Substitutions in a minibinder against a Chromatiaceae plasmid stabilization protein

The starting design was a helical minibinder of 93 residues, modelled against a plasmid stabilization protein from Chromatiaceae. All structures and binding effects here were computed, not measured, so they may be mistaken.

Target sequence: MTGKPLVLRPLAQADIDAVFAYCRAEGGPSLARQLADQLEDALRTLATHPAIGSRRYADLLGIPGLRSWPIKKSPYLIFYVDDAGQIDIWRVLHGRRDISALLGEDDPGAGDPDGA

Starting binder: MEFNKEEKRKELLEIFEEYEEYFELYFGALTKEEAVDMILDDVETEEELLKHLVIIAMYMAGDNEEELEEFLSLFKGLRDVYVKLLKEEEEEQ

Co-folded model of the target and the binder:
């Protein structure tokens, strides 16, 4: 493989495992295989072009150097940092649900009707 | 040099709105505004913009040559940059 080494942090591996378990349960091996191919393509692009991902969430989450890159034809984003010797994959999160919950800004339905 | 990001942002948004069905399919995790901002994030020159667009086009189209040709035709000069990128990869092998 040409490009920078990629390292999956434990939480990113857990994210990936959960997403694949969900896809396999809902759509069987075919859906999981499609997502695996799409993930592989995304990681290959990052290994070759690590500066391509958006820095949008670095400021929003207060994490210097954080970049995000979409897994095509899916609702998932890869969150990563381009370090000196390697690319650290931090999280794989659903772009519409999981990121909003992490920000905490627009989730009024956290089970507290008086805090609305 | 004076690369006008705001002007390019408006141009990219117009293209993304014109081809919204294609971009919604490939940018499923992003809004069109987020995708445009991602394209422009580290760009300071026209040449850098075209390189970013080629990388995105190749990633989003994958093995679909018809989709790749469609992406490459949206921006003037994009195909020339694509050919340069392919040549660089061949010479490294």
């Amino acid at each position: 493989m040409t490009g920078k080494p990629l390292v999956l942090r434990p939480l990113a591996q857990a994210d990936i495992d959960a997403v694949f378990a969900y896809c396999r349960a809902e759509g069987g091996p075919s859906l999981a295989r499609q997502l695996a191919d799409q993930l592989e393509d995304a990681l290959r692009t990052l290994a070759t072009h690590p500066a391509i991902g958006s820095r949008r969430y670095a400021d929003l989450l207060g994490i210097p150097g954080l970049r995000s890159w979409p897994i095509k034809k899916s609702p998932y984003l890869i969150f990563y940092v381009d370090d000196a010797g390697q690319i650290d994959i931090w999280r794989v999160l659903h772009g519409r649900r999981d990121i909003s919950a992490l920000l905490g800004e627009d989730d009024p339905g956290a089970g507290d009707p008086d805090g609305a | 040099m004076e690369f006008n990001k705001e002007e390019k942002r408006k141009e990219l948004l117009e293209i993304f709105e014109e081809y919204e069905e294609y971009f919604e399919l490939y940018f499923g995790a992003l809004t069109k505004e987020e995708a445009v901002d991602m394209i422009l994030d580290d760009v300071e020159t026209e040449e850098e913009l075209l390189k970013h667009l080629v990388i995105i086009a190749m990633y989003m189209a994958g093995d679909n040559e018809e989709e790749l040709e469609e992406f490459l035709s949206l921006f003037k000069g994009l195909r020339d940059v694509y050919v340069k990128l392919l040549k660089e990869e061949e010479e490294e092998q």

The binder met the target in three regions. At the end of its second helix, Y26 lay against target K73, and in the following loop A29 and L30 covered target P70, P75 and L77. From the third helix, M38 rested on target S54, W69 and P70, while the binder's acidic E34, D41 and D42 faced a basic patch formed by target R55, R56 and R67. On the fourth helix, H52 and I55 touched target I52, I56 touched target W69, and Y59 reached in among target D41, A42, W69 and K72.

Each round made one substitution in the parent sequence, meaning the best binder up to that point, and was judged against it.

1. H to L at position 52 was expected to hurt. In the binder's fourth helix, leucine leaned on target I52 just as histidine had. Pairing two aliphatic side chains might look attractive, but it brought no new contact. The contacts did not explain the decline, though the loss of a polar group may have mattered.

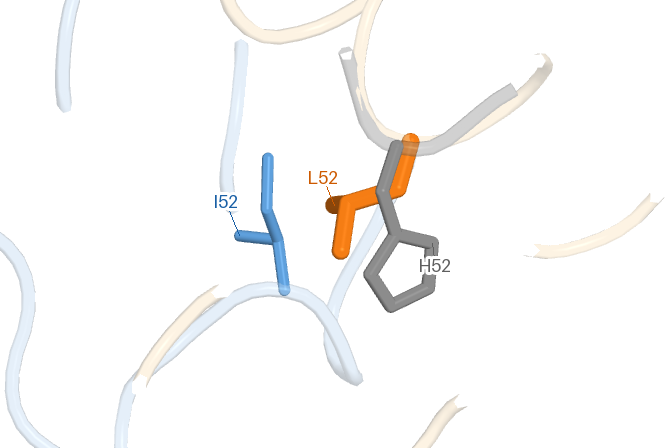
H to L at binder position 52 beside target I52, with the old side chain in gray, the new one in orange and the target in blue. Here and below, any dashes link polar atoms that lie close in one sampled model; a bond that most other predictions lack is treated as absent in the text.

2. Y to W at position 26 left predicted affinity about where it was. Tyrosine had rested against target K73, whereas the larger indole only grazed it. Elsewhere, binder D37 and E67 formed salt bridges with target R56 and K73, respectively, and binder M60 reached target K72. These additions brought no net benefit, and tyrosine stayed.

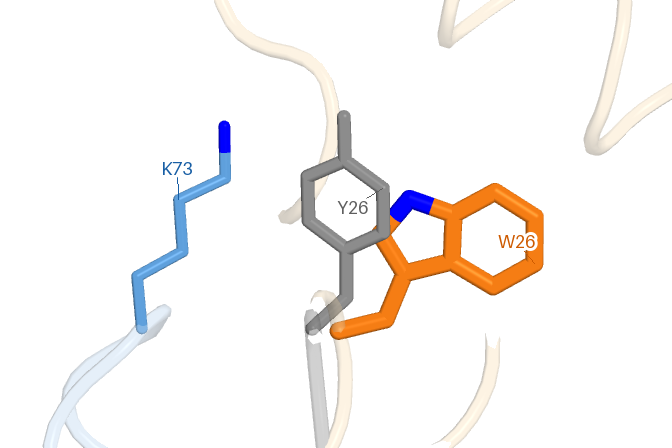
Y to W at binder position 26, with target K73.

3. With D to K at position 41, the modelled interface deteriorated. The aspartate, in the binder's third helix, had lain against target R55 and hydrogen bonded to its backbone. Lysine still touched R55 but lost the bond. Its ammonium group cannot accept a hydrogen bond as a carboxylate can, and a positive charge was probably unwelcome among the target's arginines.

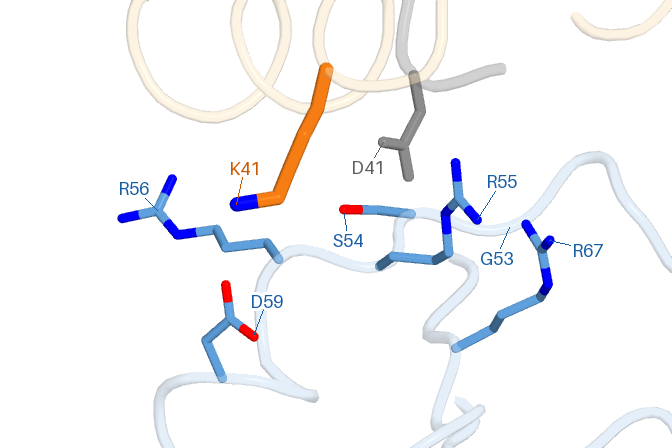
D to K at binder position 41, with target S54, R55, R56 and R67 among the residues drawn.

4. With D to E at position 41, predicted affinity rose. Glutamate preserved the contact with target R55 and the bond to its backbone, added a salt bridge to that arginine, and both touched and hydrogen bonded to target S54. Binder E34 also gained a backbone hydrogen bond with target R56, while binder I56 came away from target W69. The extra methylene probably let the same negative charge reach more partners. E41 entered the parent sequence.

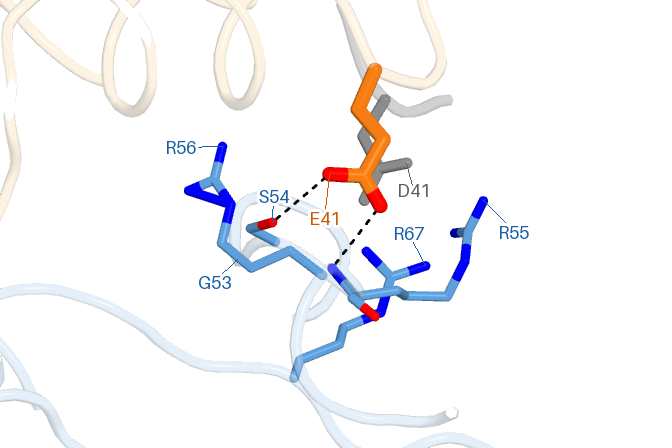
D to E at binder position 41, with target G53, S54, R55, R56 and R67.

5. H to N at position 52 made the design more likely to bind, by the model. Asparagine kept the contact with target I52, and the visible changes lay elsewhere. Binder Y26 met target K72, binder F27 met target P70 and binder A29 met target Y76, while binder Y59 lost a contact with target T45. A smaller side chain that remained polar may have let the binder settle more closely on its loop side. N52 was carried forward with E41.

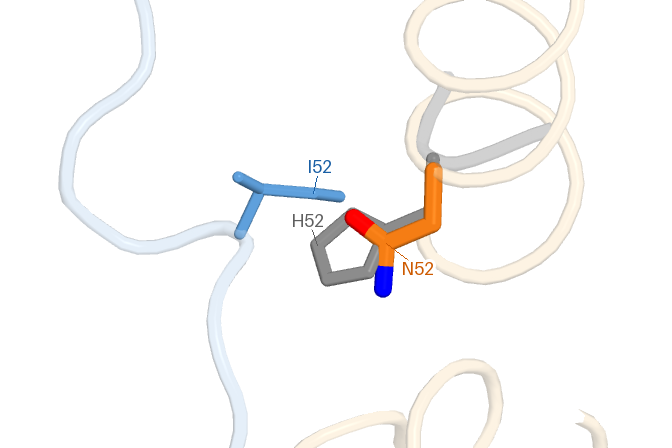
H to N at binder position 52, with target I52.

6. Y to L at position 59 sent predicted affinity sharply down. From the fourth helix, tyrosine had spanned target D41, A42, W69 and K72, hydrogen bonding to the backbone of target P70 and K72, while its own backbone bonded to K72. Leucine gave up all of this and lay against target T45, H49 and I52 instead. Binder F27 also left target P70, binder A29 lost its backbone bond with target S54, and binder D42 lost its salt bridge to target R67. New contacts, including those of binder I56 and M60 with target W69, did not compensate, suggesting that tyrosine helped position the whole binder.

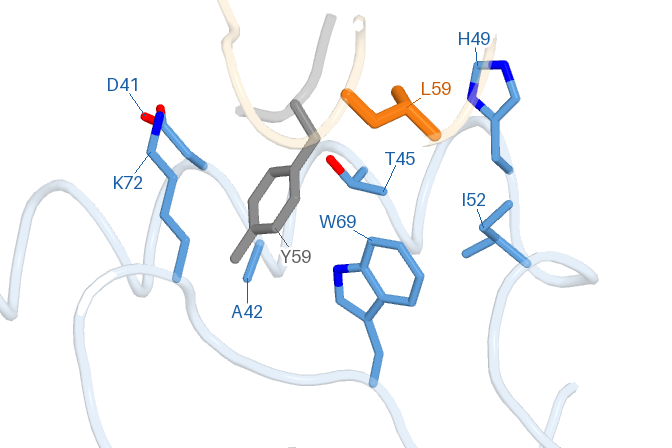
Y to L at binder position 59, with target D41, A42, T45, H49, I52, W69 and K72.

7. Y to V at position 59 was expected to hurt badly. The short, branched side chain reached only target T45 and W69, and the residue made none of tyrosine's hydrogen bonds. Neighboring binder M60 picked up target W69 and a backbone bond to target K72, but binder Y26, F27 and A29 lost interactions with target K73, P70 and S74, respectively. As with leucine, hydrophobicity alone seemed a poor replacement for tyrosine's reach and polar tip.

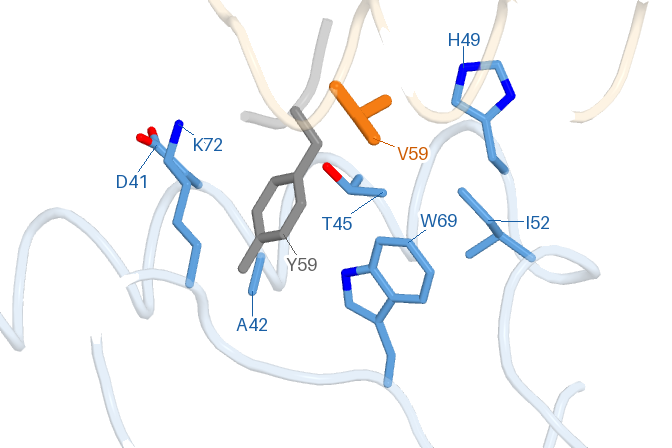
Y to V at binder position 59, with target D41, A42, T45, H49, I52, W69 and K72.

8. Y to F at position 59 made the design less likely to bind, by the model, though the drop was smaller than with leucine or valine. The ring stayed against target D41, A42, W69 and K72, also touched P70, and the residue's own backbone still bonded to K72. Without the hydroxyl, however, the hydrogen bonds to the target backbone at P70 and K72 disappeared, and binder A29 also left target Y76. The comparison suggested that ring and hydroxyl each contributed.

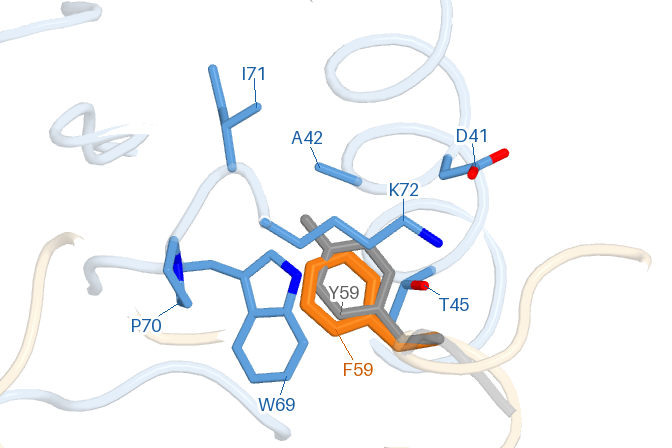
Y to F at binder position 59, with target residues including D41, A42, W69, P70 and K72.

9. After N to Y at position 52, predicted affinity fell. Tyrosine maintained contact with target I52 and even added a hydrogen bond to its backbone. Across the interface, though, binder L25 lost a backbone bond with target K73, and binder Y26 and F27 lost the contacts with target K72 and P70 that had arrived with asparagine. A bulky ring here may have gained a local bond at the expense of the overall fit, so N52 remained.

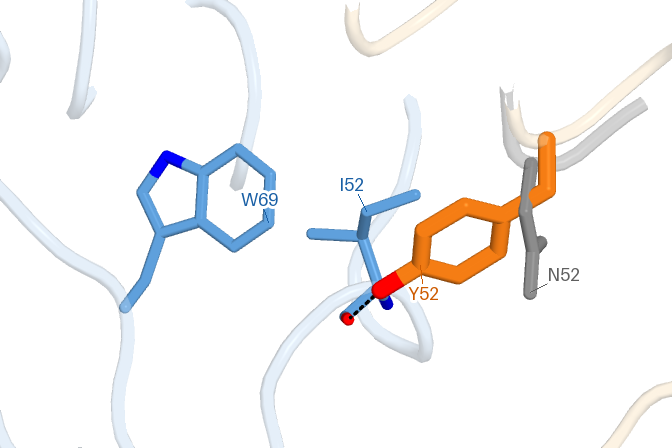
N to Y at binder position 52, with target I52 and W69.

10. Y to E at position 59 caused the modelled interface to deteriorate, although less severely than leucine or valine had. Glutamate touched target D41, hydrogen bonded to target T45 and the backbone of target A42, and kept its own backbone bond to target K72. It gave up tyrosine's contact with target W69 and the bonds to the backbone of target P70 and K72. Like phenylalanine, it held on to target D41 and K72, which may explain why those substitutions cost less. The parent sequence kept Y59.

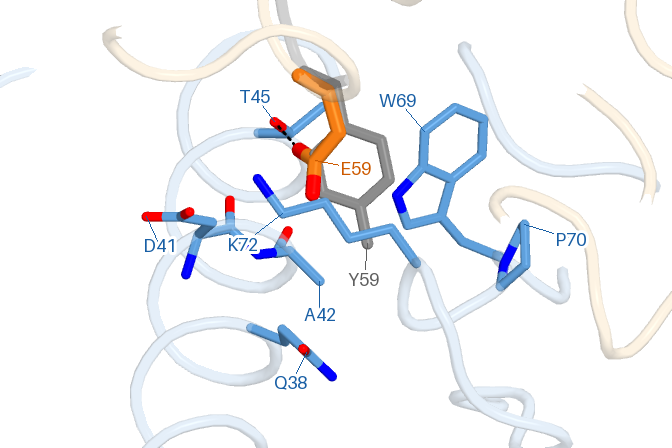
Y to E at binder position 59, with target Q38, D41, A42, T45, W69, P70 and K72.

11. G to P at position 28 was expected to help. In the loop after the binder's second helix, glycine had only brushed target S74, P75 and R96, whereas the proline ring sat against target K73 and S74. The backbone bond with target K73 shifted from binder L25 to Y26, and binder D37 gained a salt bridge with target R56. In exchange, binder Y26 left target K72 and binder A29 lost its backbone bond with target S74. Proline offered more contact surface and probably stiffened the loop in a suitable shape. P28 joined E41 and N52 in the parent sequence.

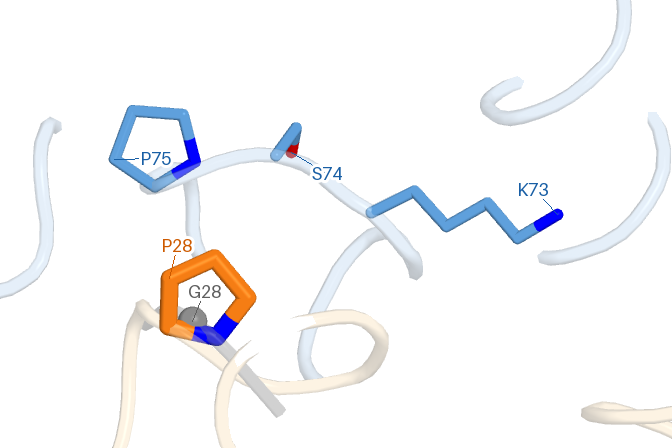
G to P at binder position 28, with target K73, S74 and P75.

12. E to R at position 89 made no appreciable difference to predicted binding. The site lay in the binder's sixth helix, and neither side chain had a lasting contact with the target. Reversing a charge was apparently tolerated away from the interface, unlike at binder position 41. The substitution was not kept.

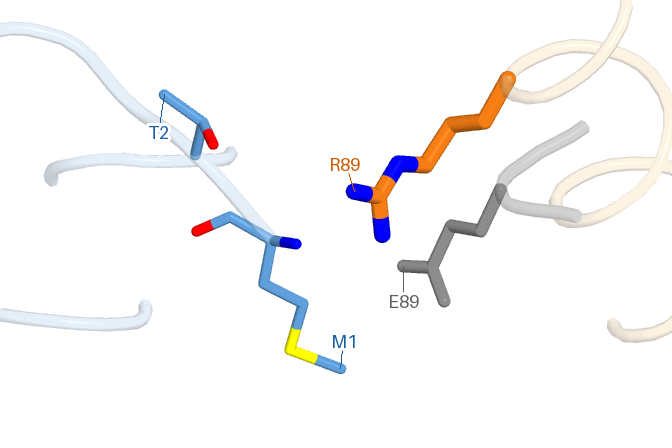
E to R at binder position 89, with the old binder laid onto the new pose and target M1 and T2 drawn.

13. With L to S at position 25, the modelled interface was neither better nor worse. Both residues, near the end of the binder's second helix, made only glancing contact with target K73. Leucine therefore seemed to bury little against the target, leaving little for a small polar residue to lose. The parent sequence retained L25.

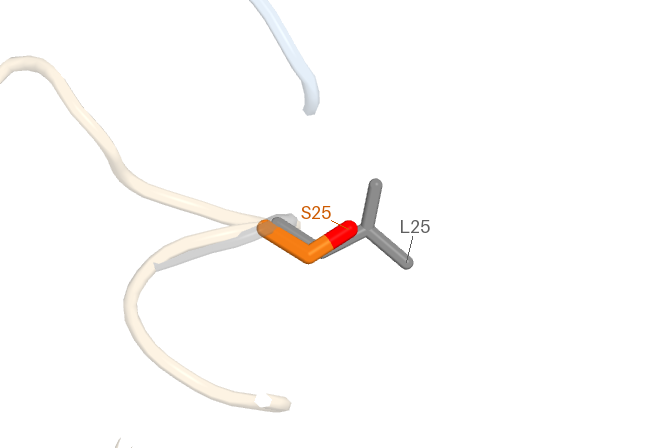
L to S at binder position 25, with no target residue near enough to be drawn.

14. F to L at position 27 left the design about as likely to bind, by the model. Leucine took over this loop residue's contact with target P70, although the salt bridge between binder D37 and target R56 dropped out. An aliphatic side chain appeared to cover the proline about as well as an aromatic one. F27 stayed in place.

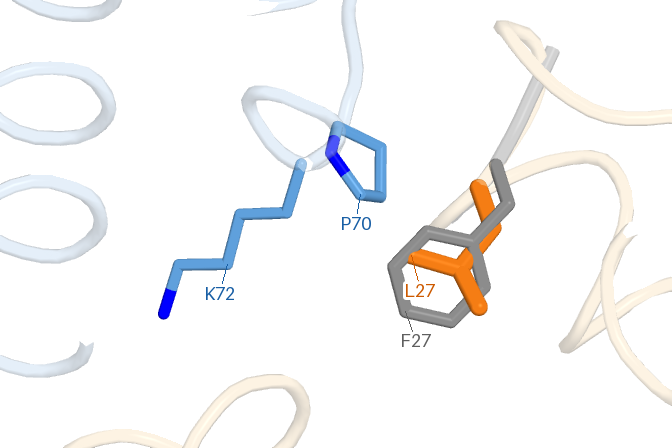
F to L at binder position 27, with target P70 and K72.

15. I to V at position 55 was expected to have little effect. Valine, shorter by one carbon, still reached target H49 and I52 from the binder's fourth helix. Either branched hydrophobic side chain seemed sufficient for this patch, and the parent sequence kept isoleucine.

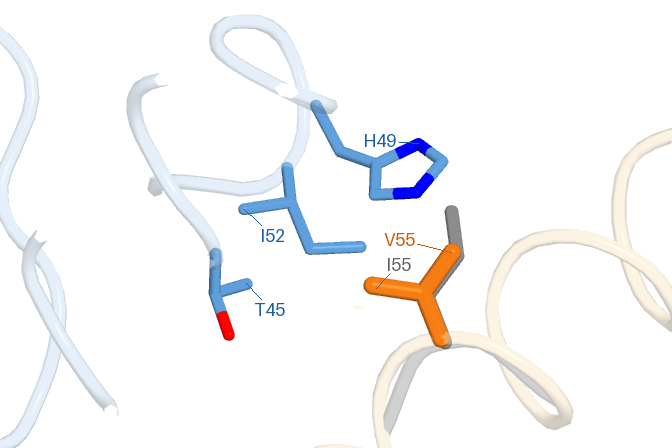
I to V at binder position 55, with target T45, H49 and I52.

16. After D to E at position 37, predicted affinity held roughly steady. Aspartate in the third helix had formed a salt bridge with target R56, while glutamate found no consistent partner. Binder E34 paired with that arginine instead, and binder E41 lost its hydrogen bond to target S54. Neighboring acids could apparently stand in for each other at target R56. D37 was retained.

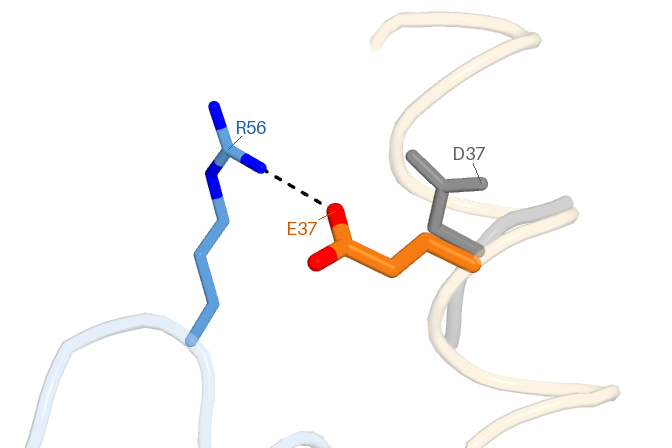
D to E at binder position 37, with target R56.

17. Y to V at position 26 produced no clear change in predicted binding. Valine lost the ring's contact with target K73 but preserved the hydrogen bond between their backbones. Binder I56 reached target I52, and binder E34 replaced D37 as the salt bridge partner of target R56. Together with the tryptophan result, this suggested that side chain identity mattered little here. Valine was not carried forward.

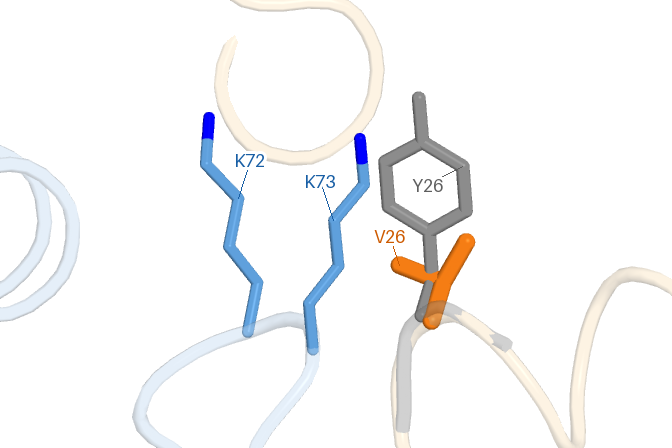
Y to V at binder position 26, with target K72 and K73.

The best design was the parent sequence established in round 11, which combined G to P at position 28, D to E at position 41 and H to N at position 52. By the model, it was far more likely to bind than the starting design, and its interface was predicted with confidence.

Final binder: MEFNKEEKRKELLEIFEEYEEYFELYFPALTKEEAVDMILEDVETEEELLKNLVIIAMYMAGDNEEELEEFLSLFKGLRDVYVKLLKEEEEEQ

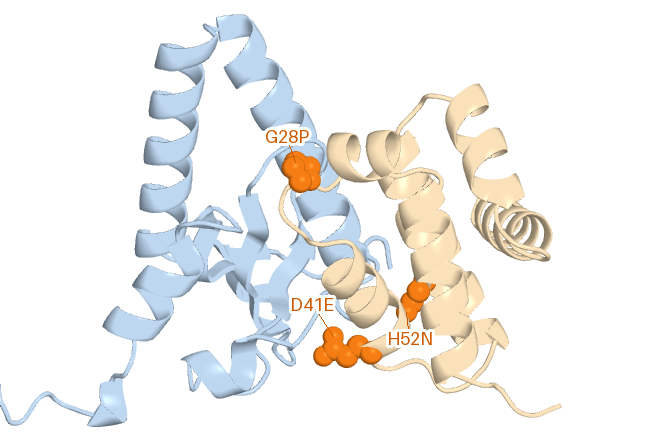
The whole final complex, with the target in pale blue, the binder in pale orange and the side chains that differ from the start as orange spheres.

For this target, the predictions favored tyrosine at binder position 59, with its ring against target W69 and its hydroxyl available to the backbone at target P70 and K72. They also favored acidic residues facing the target's arginines: glutamate at binder position 41 reached target S54 and R55, binder D42 paired with target R55 and R67, and either binder E34 or D37 served target R56. A small polar asparagine was preferred at binder position 52, and proline at position 28 suited the loop beside target K73 and S74. Binder F27, A29, L30, M38 and I55 supplied nonpolar contact, with leucine tolerated at 27 and valine at 55. Binder positions 29, 30, 38 and 42 were never varied, so their roles rested on the modelled contacts alone, while positions 25, 26 and 89 accepted the substitutions tried.

The predictions argued against a positive charge at binder position 41, against leucine or tyrosine at position 52, and against every replacement tried for Y59, most strongly the aliphatic leucine and valine.